Substitutions in an antibody Fv against a DUF4176 protein

The target is the DUF4176 domain-containing protein from Allobaculum stercoricanis: MKDFLPLGTIVTLKGGSKRVMIVGRLQQETNNQMIYDYSAVCWPEGMIDSKQVYLFNHEDLAMIWFIGYQDQEEFEVRASLERECSKLNRQSTSL

The starting Fv, numbered sequentially along each chain, is: VH: QVQLQESGPELVKPGASVKISCKASGYTSNNYAMSWVKQSNGKSLEWIGIIFSPGGLTNYNQKFKGKATLTVDQASSTAYMQLNSLTSEDSAVYYCVRFEIEDEFKSYWGQGTTLTVSS VL: DIVLTQSPSSIYASLGERVTLTCKASQDIENELNWFQQKPGKSPKTLIYRTSKLADGVPSRFSGGGSGQDYSLTISSLEFEDIGIYYCLQIGIIPLTFGGGTRLEIK

Computed backbone of the complex, before any changes:
């Protein structure tokens, strides 16, 4: 499955070794129209400072270290996010 | 316990493509990563790439971008590696390495697939 | 890329002897180090994952340790079946990288 990862998933990004935990999906920056697949906070520290949120796309991921909780509610939200992503024509699906 | 079965030995001509399979049996979770490794006779091991079953995420060693393509079929618990534009330098033994994400990345190795590209 | 330097390159040891292999990473890999054994003509077999965790079916005479950049594998009492090549593998930072191996033989 190449769809969104569930909340609580722990990853590292390309070029780095710091683990981050996904806390948001399909996130828009307040200052522009850039939309990212994920927002995350440092793991295990969490949200120490409300301005320390990482924004990145699925293709920026290096390793998936832990998969967040998944149930019917999460699957339904995931499907809704995929539909919204298709409408917004995000660049993360480019070749 | 997880056991991995790779497809059998391949003898191919230069310029061809090959698709090597790696099927897991025993306990089969959908939360795994499958890595692929090249071992040349008398040479050190080279990491080719990794594919994560969840999210469809792949990462390749830069050396193998364009050479290798990794895929998984969750329904059959089978991972695949396709190698393109084969040359004699691609002759090697290829291993799949499975990492159990939910078991602290405990790893398991396939038996290896010998690829011979006739030159 | 993370360079893993294994030492020594070869060990000749007697049965029952305690043997220690080392693996040094070029930077901190957060304990994401694996050890595996490869016997001649055979596929690799994982011995240790995440620095110190014993893989399924591996005898308790094997143990792993270390942190940061410095890691080790210890065989508490060498047995004849332990002959082979031992490799370290780091998975903490992409690309995944291997050490050059340590050949273990019985004298």
């Amino acid at each position: 499955m190449k769809d969104f990862l569930p909340l609580g998933t722990i990853v590292t990004l390309k070029g780095g070794s710091k683990r981050v935990m996904i806390v948001g999906r399909l996130q828009q920056e307040t200052n522009n129209q850039m939309i990212y697949d994920y927002s995350a906070v440092c793991w295990p520290e969490g949200m120490i400072d409300s301005k320390q949120v990482y924004l990145f796309n699925h293709e920026d991921l290096a390793m998936i270290w832990f998969i967040g909780y998944q149930d019917q509610e999460e699957f339904e939200v995931r499907a809704s996010l995929e539909r919204e992503c298709s409408k917004l024509n995000r660049q993360s699906t480019s070749l | 316990q997880v056991q991995l079965q790779e497809s059998g030995p391949e003898l191919v001509k230069p310029g061809a493509s090959v698709k090597i399979s790696c099927k897991a049996s025993g306990y089969t979770s959908n939360n795994y990563a499958m890595s692929w490794v090249k071992q040349s006779n008398g040479k050190s091991l080279e990491w080719i790439g990794i594919i994560f079953s969840p999210g469809g995420l792949t990462n390749y060693n830069q050396k193998f971008k364009g050479k290798a393509t990794l895929t998984v079929d969750q329904a059959s618990s089978t991972a695949y590696m396709q190698l393109n534009s084969l040359t004699s330098e691609d002759s090697a033994v290829y291993y799949c390495v499975r990492f159990e994400i939910e078991d602290e990345f405990k790893s398991y190795w396939g038996q290896g697939t010998t690829l011979t590209v006739s030159s | 890329d993370i360079v893993l330097t294994q030492s020594p390159s070869s060990i000749y040891a007697s049965l029952g002897e305690r043997v220690t292999l080392t693996c040094k990473a070029s930077q901190d890999i957060e304990n994401e180090l694996n050890w595996f054994q490869q016997k001649p003509g055979k596929s690799p077999k994982t011995l240790i994952y995440r620095t110190s965790k014993l893989a399924d079916g591996v005898p308790s005479r094997f143990s792993g340790g270390g942190s940061g950049q410095d890691y080790s594998l210890t065989i508490s009492s060498l047995e004849f079946e332990d002959i082979g090549i031992y490799y370290c593998l780091q998975i903490g930072i992409i690309p995944l990288t291997f050490g050059g191996g340590t050949r273990l033989e019985i004298k």

Every structure and binding outcome here comes from computation rather than experiment.

The first mutant has tyrosine in place of heavy Asn31, leucine in place of heavy Phe52, lysine in place of heavy Leu57 and leucine in place of light Ile91. On the target, the original residues touch Ile67, Met63 and Ile64, Leu61 and Ile64, and Trp65, respectively. According to the structural model, the combination greatly decreases binding. No reliable pose emerges, so the cause is uncertain, though a charged lysine would plausibly suit this hydrophobic patch poorly. The starting design remains the running best.

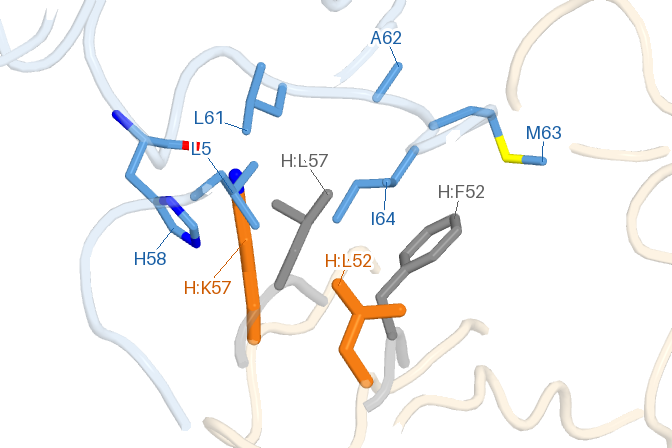
Heavy Lys57 and Leu52 (orange) are overlaid on the earlier pose, with the old side chains in gray and target residues including Leu61, Met63 and Ile64 in blue. Each close-up shows one of several predicted models, with close polar atoms joined by dashes; some don't hold up in repeat predictions, and the text doesn't count them.

The next mutant has serine in place of heavy Gly55, whose backbone hydrogen-bonds to target His58, and asparagine in place of heavy Ile101, which grazes target Ile64 through Ile67. It is predicted to be a much worse binder than the running best. It cannot be placed with confidence, but serine may disturb a turn that needs glycine, or asparagine may be too polar for its surroundings.

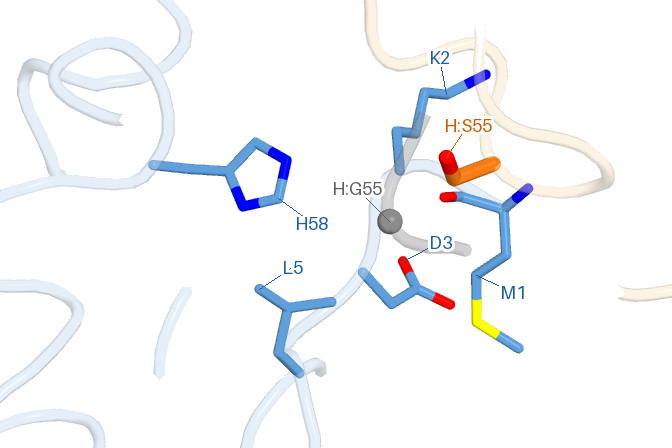
Serine in place of heavy Gly55 is overlaid on the earlier pose near target Asp3, Leu5 and His58.

Asparagine in place of heavy Glu102, which has no stable contact, comes with leucine in place of light Gly92, which only brushes target Trp65. The pair is predicted to benefit binding and is carried forward. Heavy Asn102 lies against target Phe66 and Ile67 and hydrogen-bonds to the Ile67 backbone, while light Leu92 reaches target Ser17. Heavy Ile101 also settles onto target Trp65, Phe66 and Ile67. The neutral amide may let its loop sit closer, though either substitution could supply the gain.

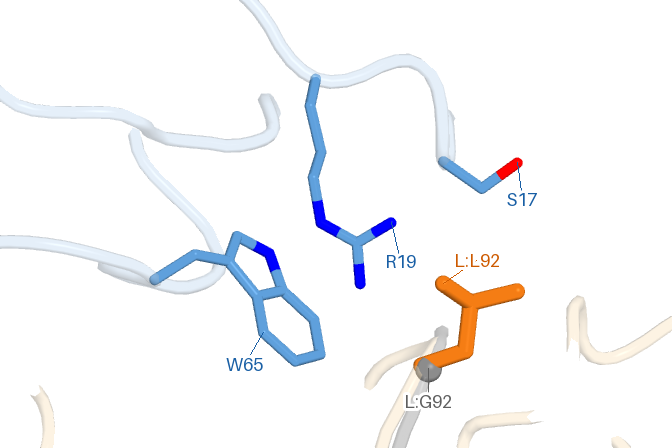
Leucine in place of light Gly92 is shown with target Ser17, Arg19 and Trp65.

Glutamate in place of heavy Phe52, which rests on target Met63 and Ile64, is paired with lysine in place of light Arg50, which sits near the similarly charged target Arg19. With both introduced, binding is expected to weaken sharply. Heavy Glu52 touches target Ile64 and bonds to its backbone but leaves Met63, and nearby heavy residues lose contacts with target His58, Met63 and Ile64. Light Lys50 keeps the existing repulsion, so the new charge against hydrophobic residues is the likelier problem.

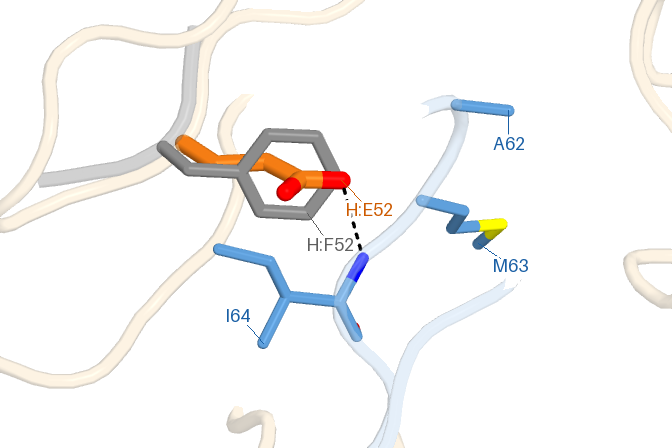
Glutamate in place of heavy Phe52 is shown with target Ala62, Met63 and Ile64.

Another mutant has tyrosine in place of heavy Phe52, valine in place of heavy Pro54, leucine in place of heavy Gly56 and methionine in place of light Ala55. The phenylalanine covers target Met63 and Ile64, the proline meets target Ile67, the glycine skims target Asp3, and the alanine has no lasting contact. In the model this is an improved binder, and it becomes the running best. Heavy Tyr52 keeps the ring's packing and adds a hydrogen bond to the target Ile64 backbone. The other substitutions leave their contacts much as before, while light Leu96 takes over from heavy Ile50 on target Met63. Tyrosine offers the clearest explanation, although it is not tested alone.

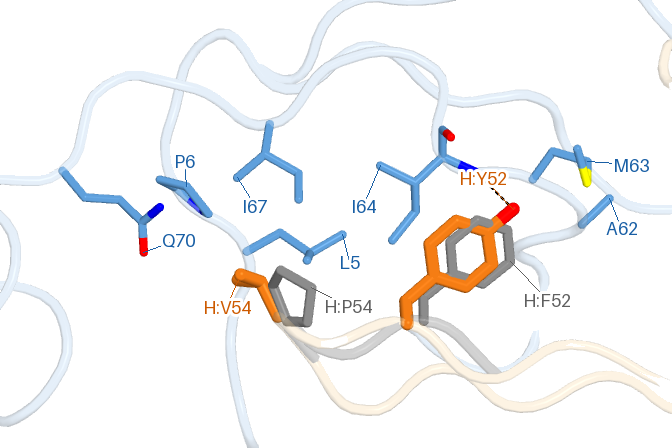
Valine in place of heavy Pro54 and tyrosine in place of heavy Phe52 are shown with target Met63, Ile64 and Ile67.

Next come phenylalanine in place of heavy Asn31, serine in place of heavy Leu56, histidine in place of heavy Asn102 and tyrosine in place of light Leu96. On the target, these positions respectively contact Ile67 and Gln70, graze Asp3, hold Phe66 and Ile67, and touch Met63. Together the substitutions impair predicted binding. Heavy Ser56 gains a hydrogen bond to target Asp3, and heavy His102 and light Tyr96 preserve their predecessors' contacts. However, heavy Phe31 cannot hydrogen-bond to target Gln70, and heavy Ile101 and Phe105 lose some packing, perhaps because the bulkier rings displace their loop.

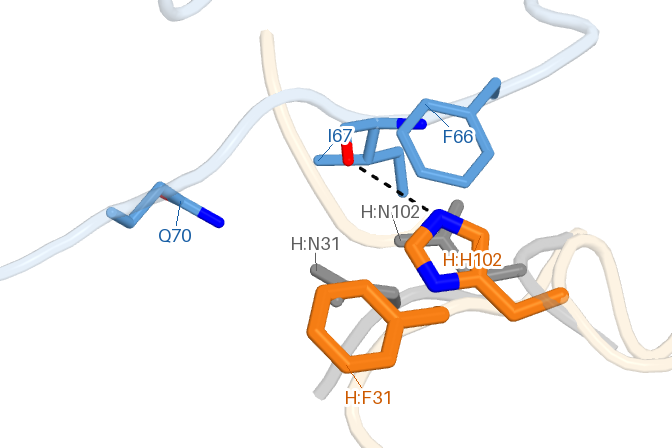
Histidine in place of heavy Asn102 and phenylalanine in place of heavy Asn31 are shown with target Phe66, Ile67 and Gln70.

A mutant confined to the heavy chain has methionine in place of Tyr52, alanine in place of Leu57, glutamine in place of Asn59 and valine in place of Ile101. The outgoing residues line target Leu61 through Ile67, with the tyrosine and asparagine bonding to its backbone. According to the structural model, binding falls steeply. There is no dependable pose to inspect, but giving up a ring and shortening hydrophobic side chains may remove too much packing at once.

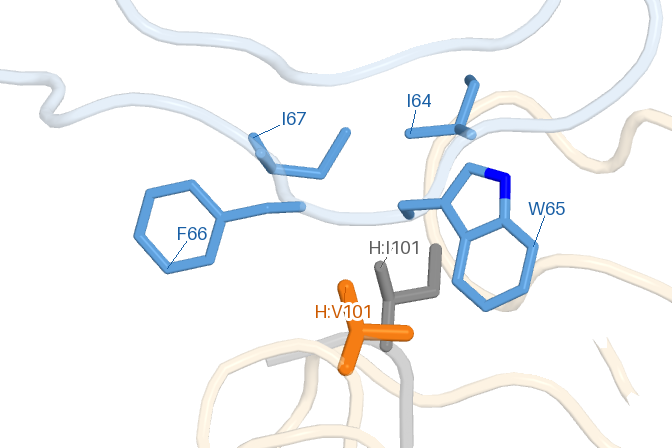
Valine in place of heavy Ile101 is shown with target Ile64 through Ile67.

Glycine in place of heavy Asn59, which hydrogen-bonds to the backbone of target Leu61 and Ala62, accompanies threonine in place of light Ile94, which covers target Ala62 and Met63. The mutant is computed to be a worse binder than the running best. Glycine makes no stable contact, threonine retains only target Met63, and other light-chain contacts with target Ser17, Met63 and Trp65 disappear. Both substitutions plausibly loosen the hold on this end of the target strand.

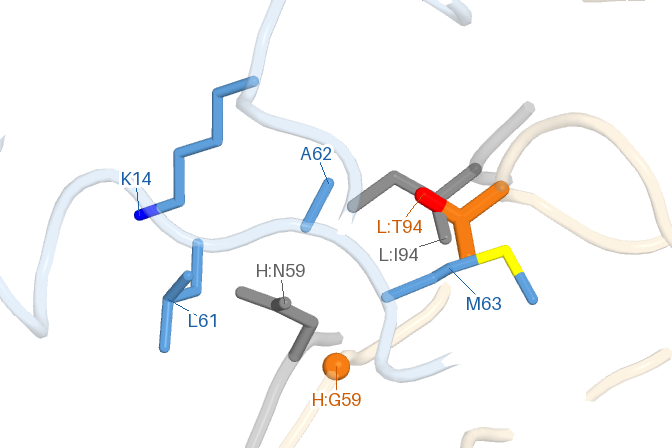
Threonine in place of light Ile94 and glycine in place of heavy Asn59 are shown with target Leu61, Ala62 and Met63.

Leucine in place of heavy Gly55, the backbone partner of target His58, is combined with methionine in place of light Leu92, which touches target Ser17. The pair is predicted to be detrimental to binding. Methionine keeps that contact, and leucine spreads over target Asp3, Phe4, Leu5 and His58. Yet hydrogen bonds to target His58, Gln70 and Ser17 are lost, suggesting that the added packing does not repay the disturbance.

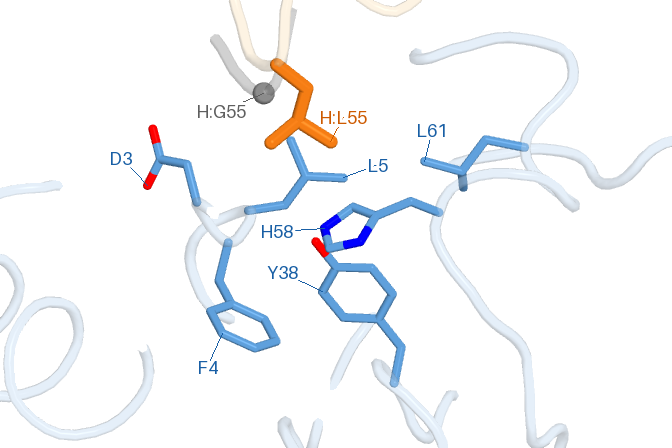
Leucine in place of heavy Gly55 is shown with target Asp3, Phe4, Leu5 and His58.

Arginine in place of heavy Asn102, which holds target Phe66 and Ile67, comes with aspartate in place of light Glu32, which forms a salt bridge with target Arg19 and touches Trp65. If both are introduced, binding is expected to weaken greatly. Arginine keeps only target Phe66, aspartate keeps only target Trp65, and heavy Asn31 loses its bond to target Gln70. Aspartate is probably too short for the salt bridge, and arginine may be too long to reproduce the backbone bond.

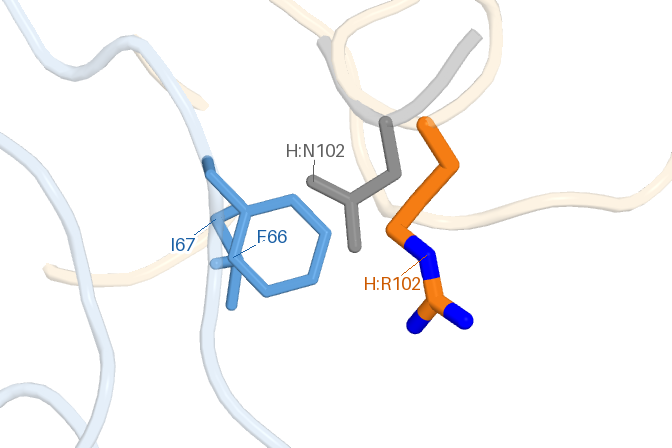
Arginine in place of heavy Asn102 is shown with target Phe66 and Ile67.

The next mutant has phenylalanine in place of both heavy Tyr52 and heavy Val54, tyrosine in place of heavy Phe105 and asparagine in place of light Leu92. On the target, the old residues meet Met63 and Ile64, Ile67, Met63 through Trp65, and Ser17, respectively. In the model it behaves as a compromised binder. Heavy Phe54 reaches further, to target Leu5, Pro6, Gln70 and Arg78, and heavy Tyr105 bonds to the target Ile64 backbone. These gains may be outweighed by the loss of hydrogen bonds from heavy positions 52 and 31 and of light-chain packing against target Ser17 and Met63.

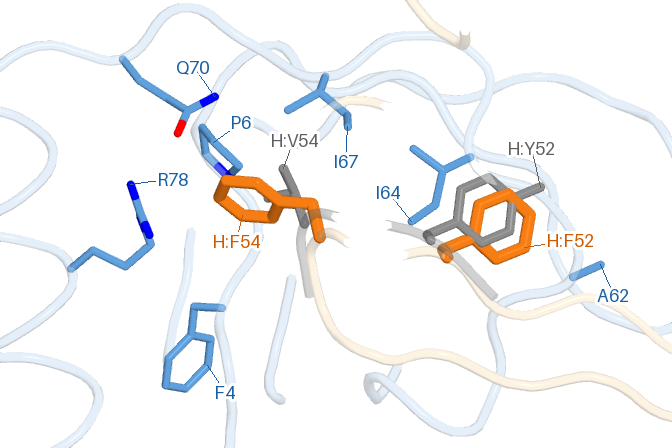
Phenylalanines in place of heavy Val54 and Tyr52 are shown with target Pro6, Ile64, Ile67, Gln70 and Arg78.

Phenylalanine in place of heavy Tyr52 is then paired with glutamate in place of heavy Asn102. The outgoing side chains bond to the target backbone at Ile64 and Ile67, respectively. This pairing impairs modelled binding. Heavy Phe52 still packs but lacks the bonding hydroxyl, heavy Glu102 finds no steady partner, and heavy Ile101 slips off target Trp65 and Phe66. Losing the backbone hydrogen bonds is a likely cause.

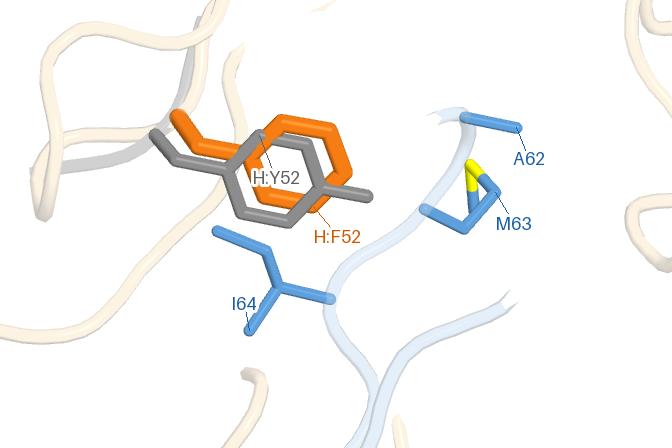
Phenylalanine in place of heavy Tyr52 is shown with target Ala62, Met63 and Ile64.

Phenylalanine in place of heavy Tyr52 also appears with aspartate in place of heavy Leu57. Between them, the old residues cover target Leu61, Met63 and Ile64. According to the structural model, binding decreases greatly. The Fv adopts a different pose, with heavy Asp57 forming a salt bridge to target Arg19 and heavy Phe52 lying against target Ser17 and Trp65. A charge at heavy position 57 probably makes the original hydrophobic site unfavorable.

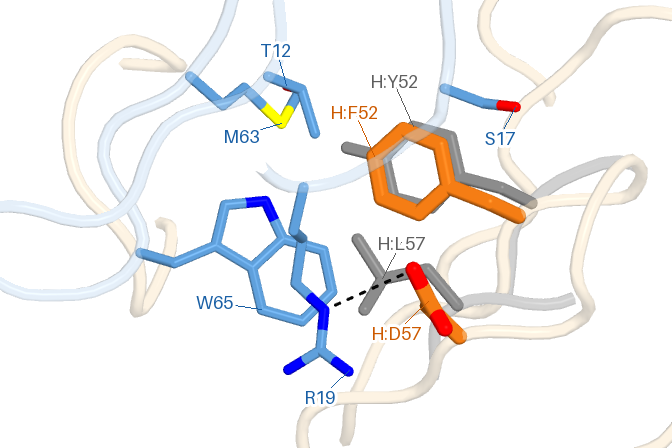
Heavy Phe52 and Asp57 are shown near target Ser17, Arg19 and Trp65, with the old binder overlaid on the mutant's pose.

Valine in place of heavy Ile101, which rests on target Trp65 through Ile67, is combined with tyrosine in place of heavy Phe105, which rests on target Met63 through Trp65. The mutant is predicted to be a better binder than the running best and replaces it. Valine adds target Ile64 to the existing contacts, and tyrosine keeps its packing while bonding to that residue's backbone. The smaller side chain and added hydroxyl may seat the loop more closely. Each appeared earlier in a losing mutant, where accompanying substitutions may have been responsible.

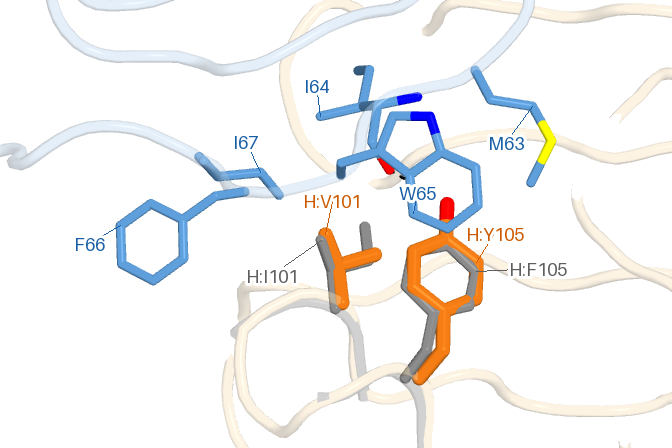
Valine in place of heavy Ile101 and tyrosine in place of heavy Phe105 are shown with target Met63 through Ile67.

On this background come phenylalanine in place of heavy Tyr52 and aspartate in place of heavy Asn102, replacing the backbone partners of target Ile64 and Ile67. The pair is predicted to be strongly detrimental. Both bonds vanish, aspartate makes no lasting contact, and heavy Asn31 and Val54 release target Gln70. Aspartate resembles asparagine in shape but is charged and cannot donate a hydrogen bond, which suggests that shape alone is insufficient here.

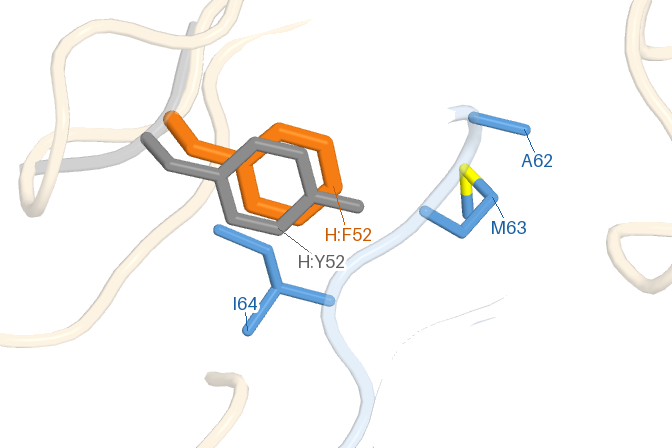
Phenylalanine in place of heavy Tyr52 is shown beside target Ala62, Met63 and Ile64.

The overall best design carries heavy Tyr52, Val54, Leu56, Val101, Asn102 and Tyr105 with light Met55 and Leu92. It has a confidently modelled interface and is predicted to bind far better than the start: VH: QVQLQESGPELVKPGASVKISCKASGYTSNNYAMSWVKQSNGKSLEWIGIIYSVGLLTNYNQKFKGKATLTVDQASSTAYMQLNSLTSEDSAVYYCVRFEVNDEYKSYWGQGTTLTVSS VL: DIVLTQSPSSIYASLGERVTLTCKASQDIENELNWFQQKPGKSPKTLIYRTSKLMDGVPSRFSGGGSGQDYSLTISSLEFEDIGIYYCLQILIIPLTFGGGTRLEIK

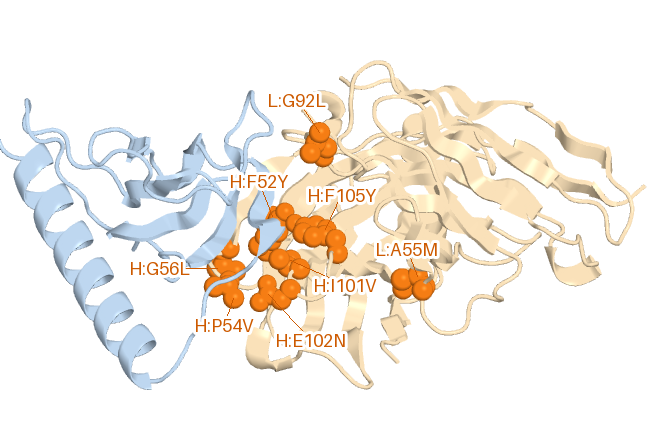
The final complex shows the target in pale blue and the binder in pale orange, with side chains that differ from the start as orange spheres.

The predictions favor a binder that covers the hydrophobic stretch from target Leu61 to Ile67 while hydrogen-bonding to its backbone. On the heavy chain, that means tyrosines at 52 and 105, asparagines at 59 and 102, and aliphatic side chains at 54, 57 and 101. Around this core, they favor heavy Gly55 beside target His58, heavy Asn31 beside target Gln70, light Glu32 reaching target Arg19, and hydrophobic residues at light 92 and 94. They disfavor charges at heavy 52, 57 and 102, a shorter acid at light 32, and bulk that gains peripheral packing at the expense of hydrogen bonds. Because every mutant combines substitutions, these preferences for individual positions remain inferences.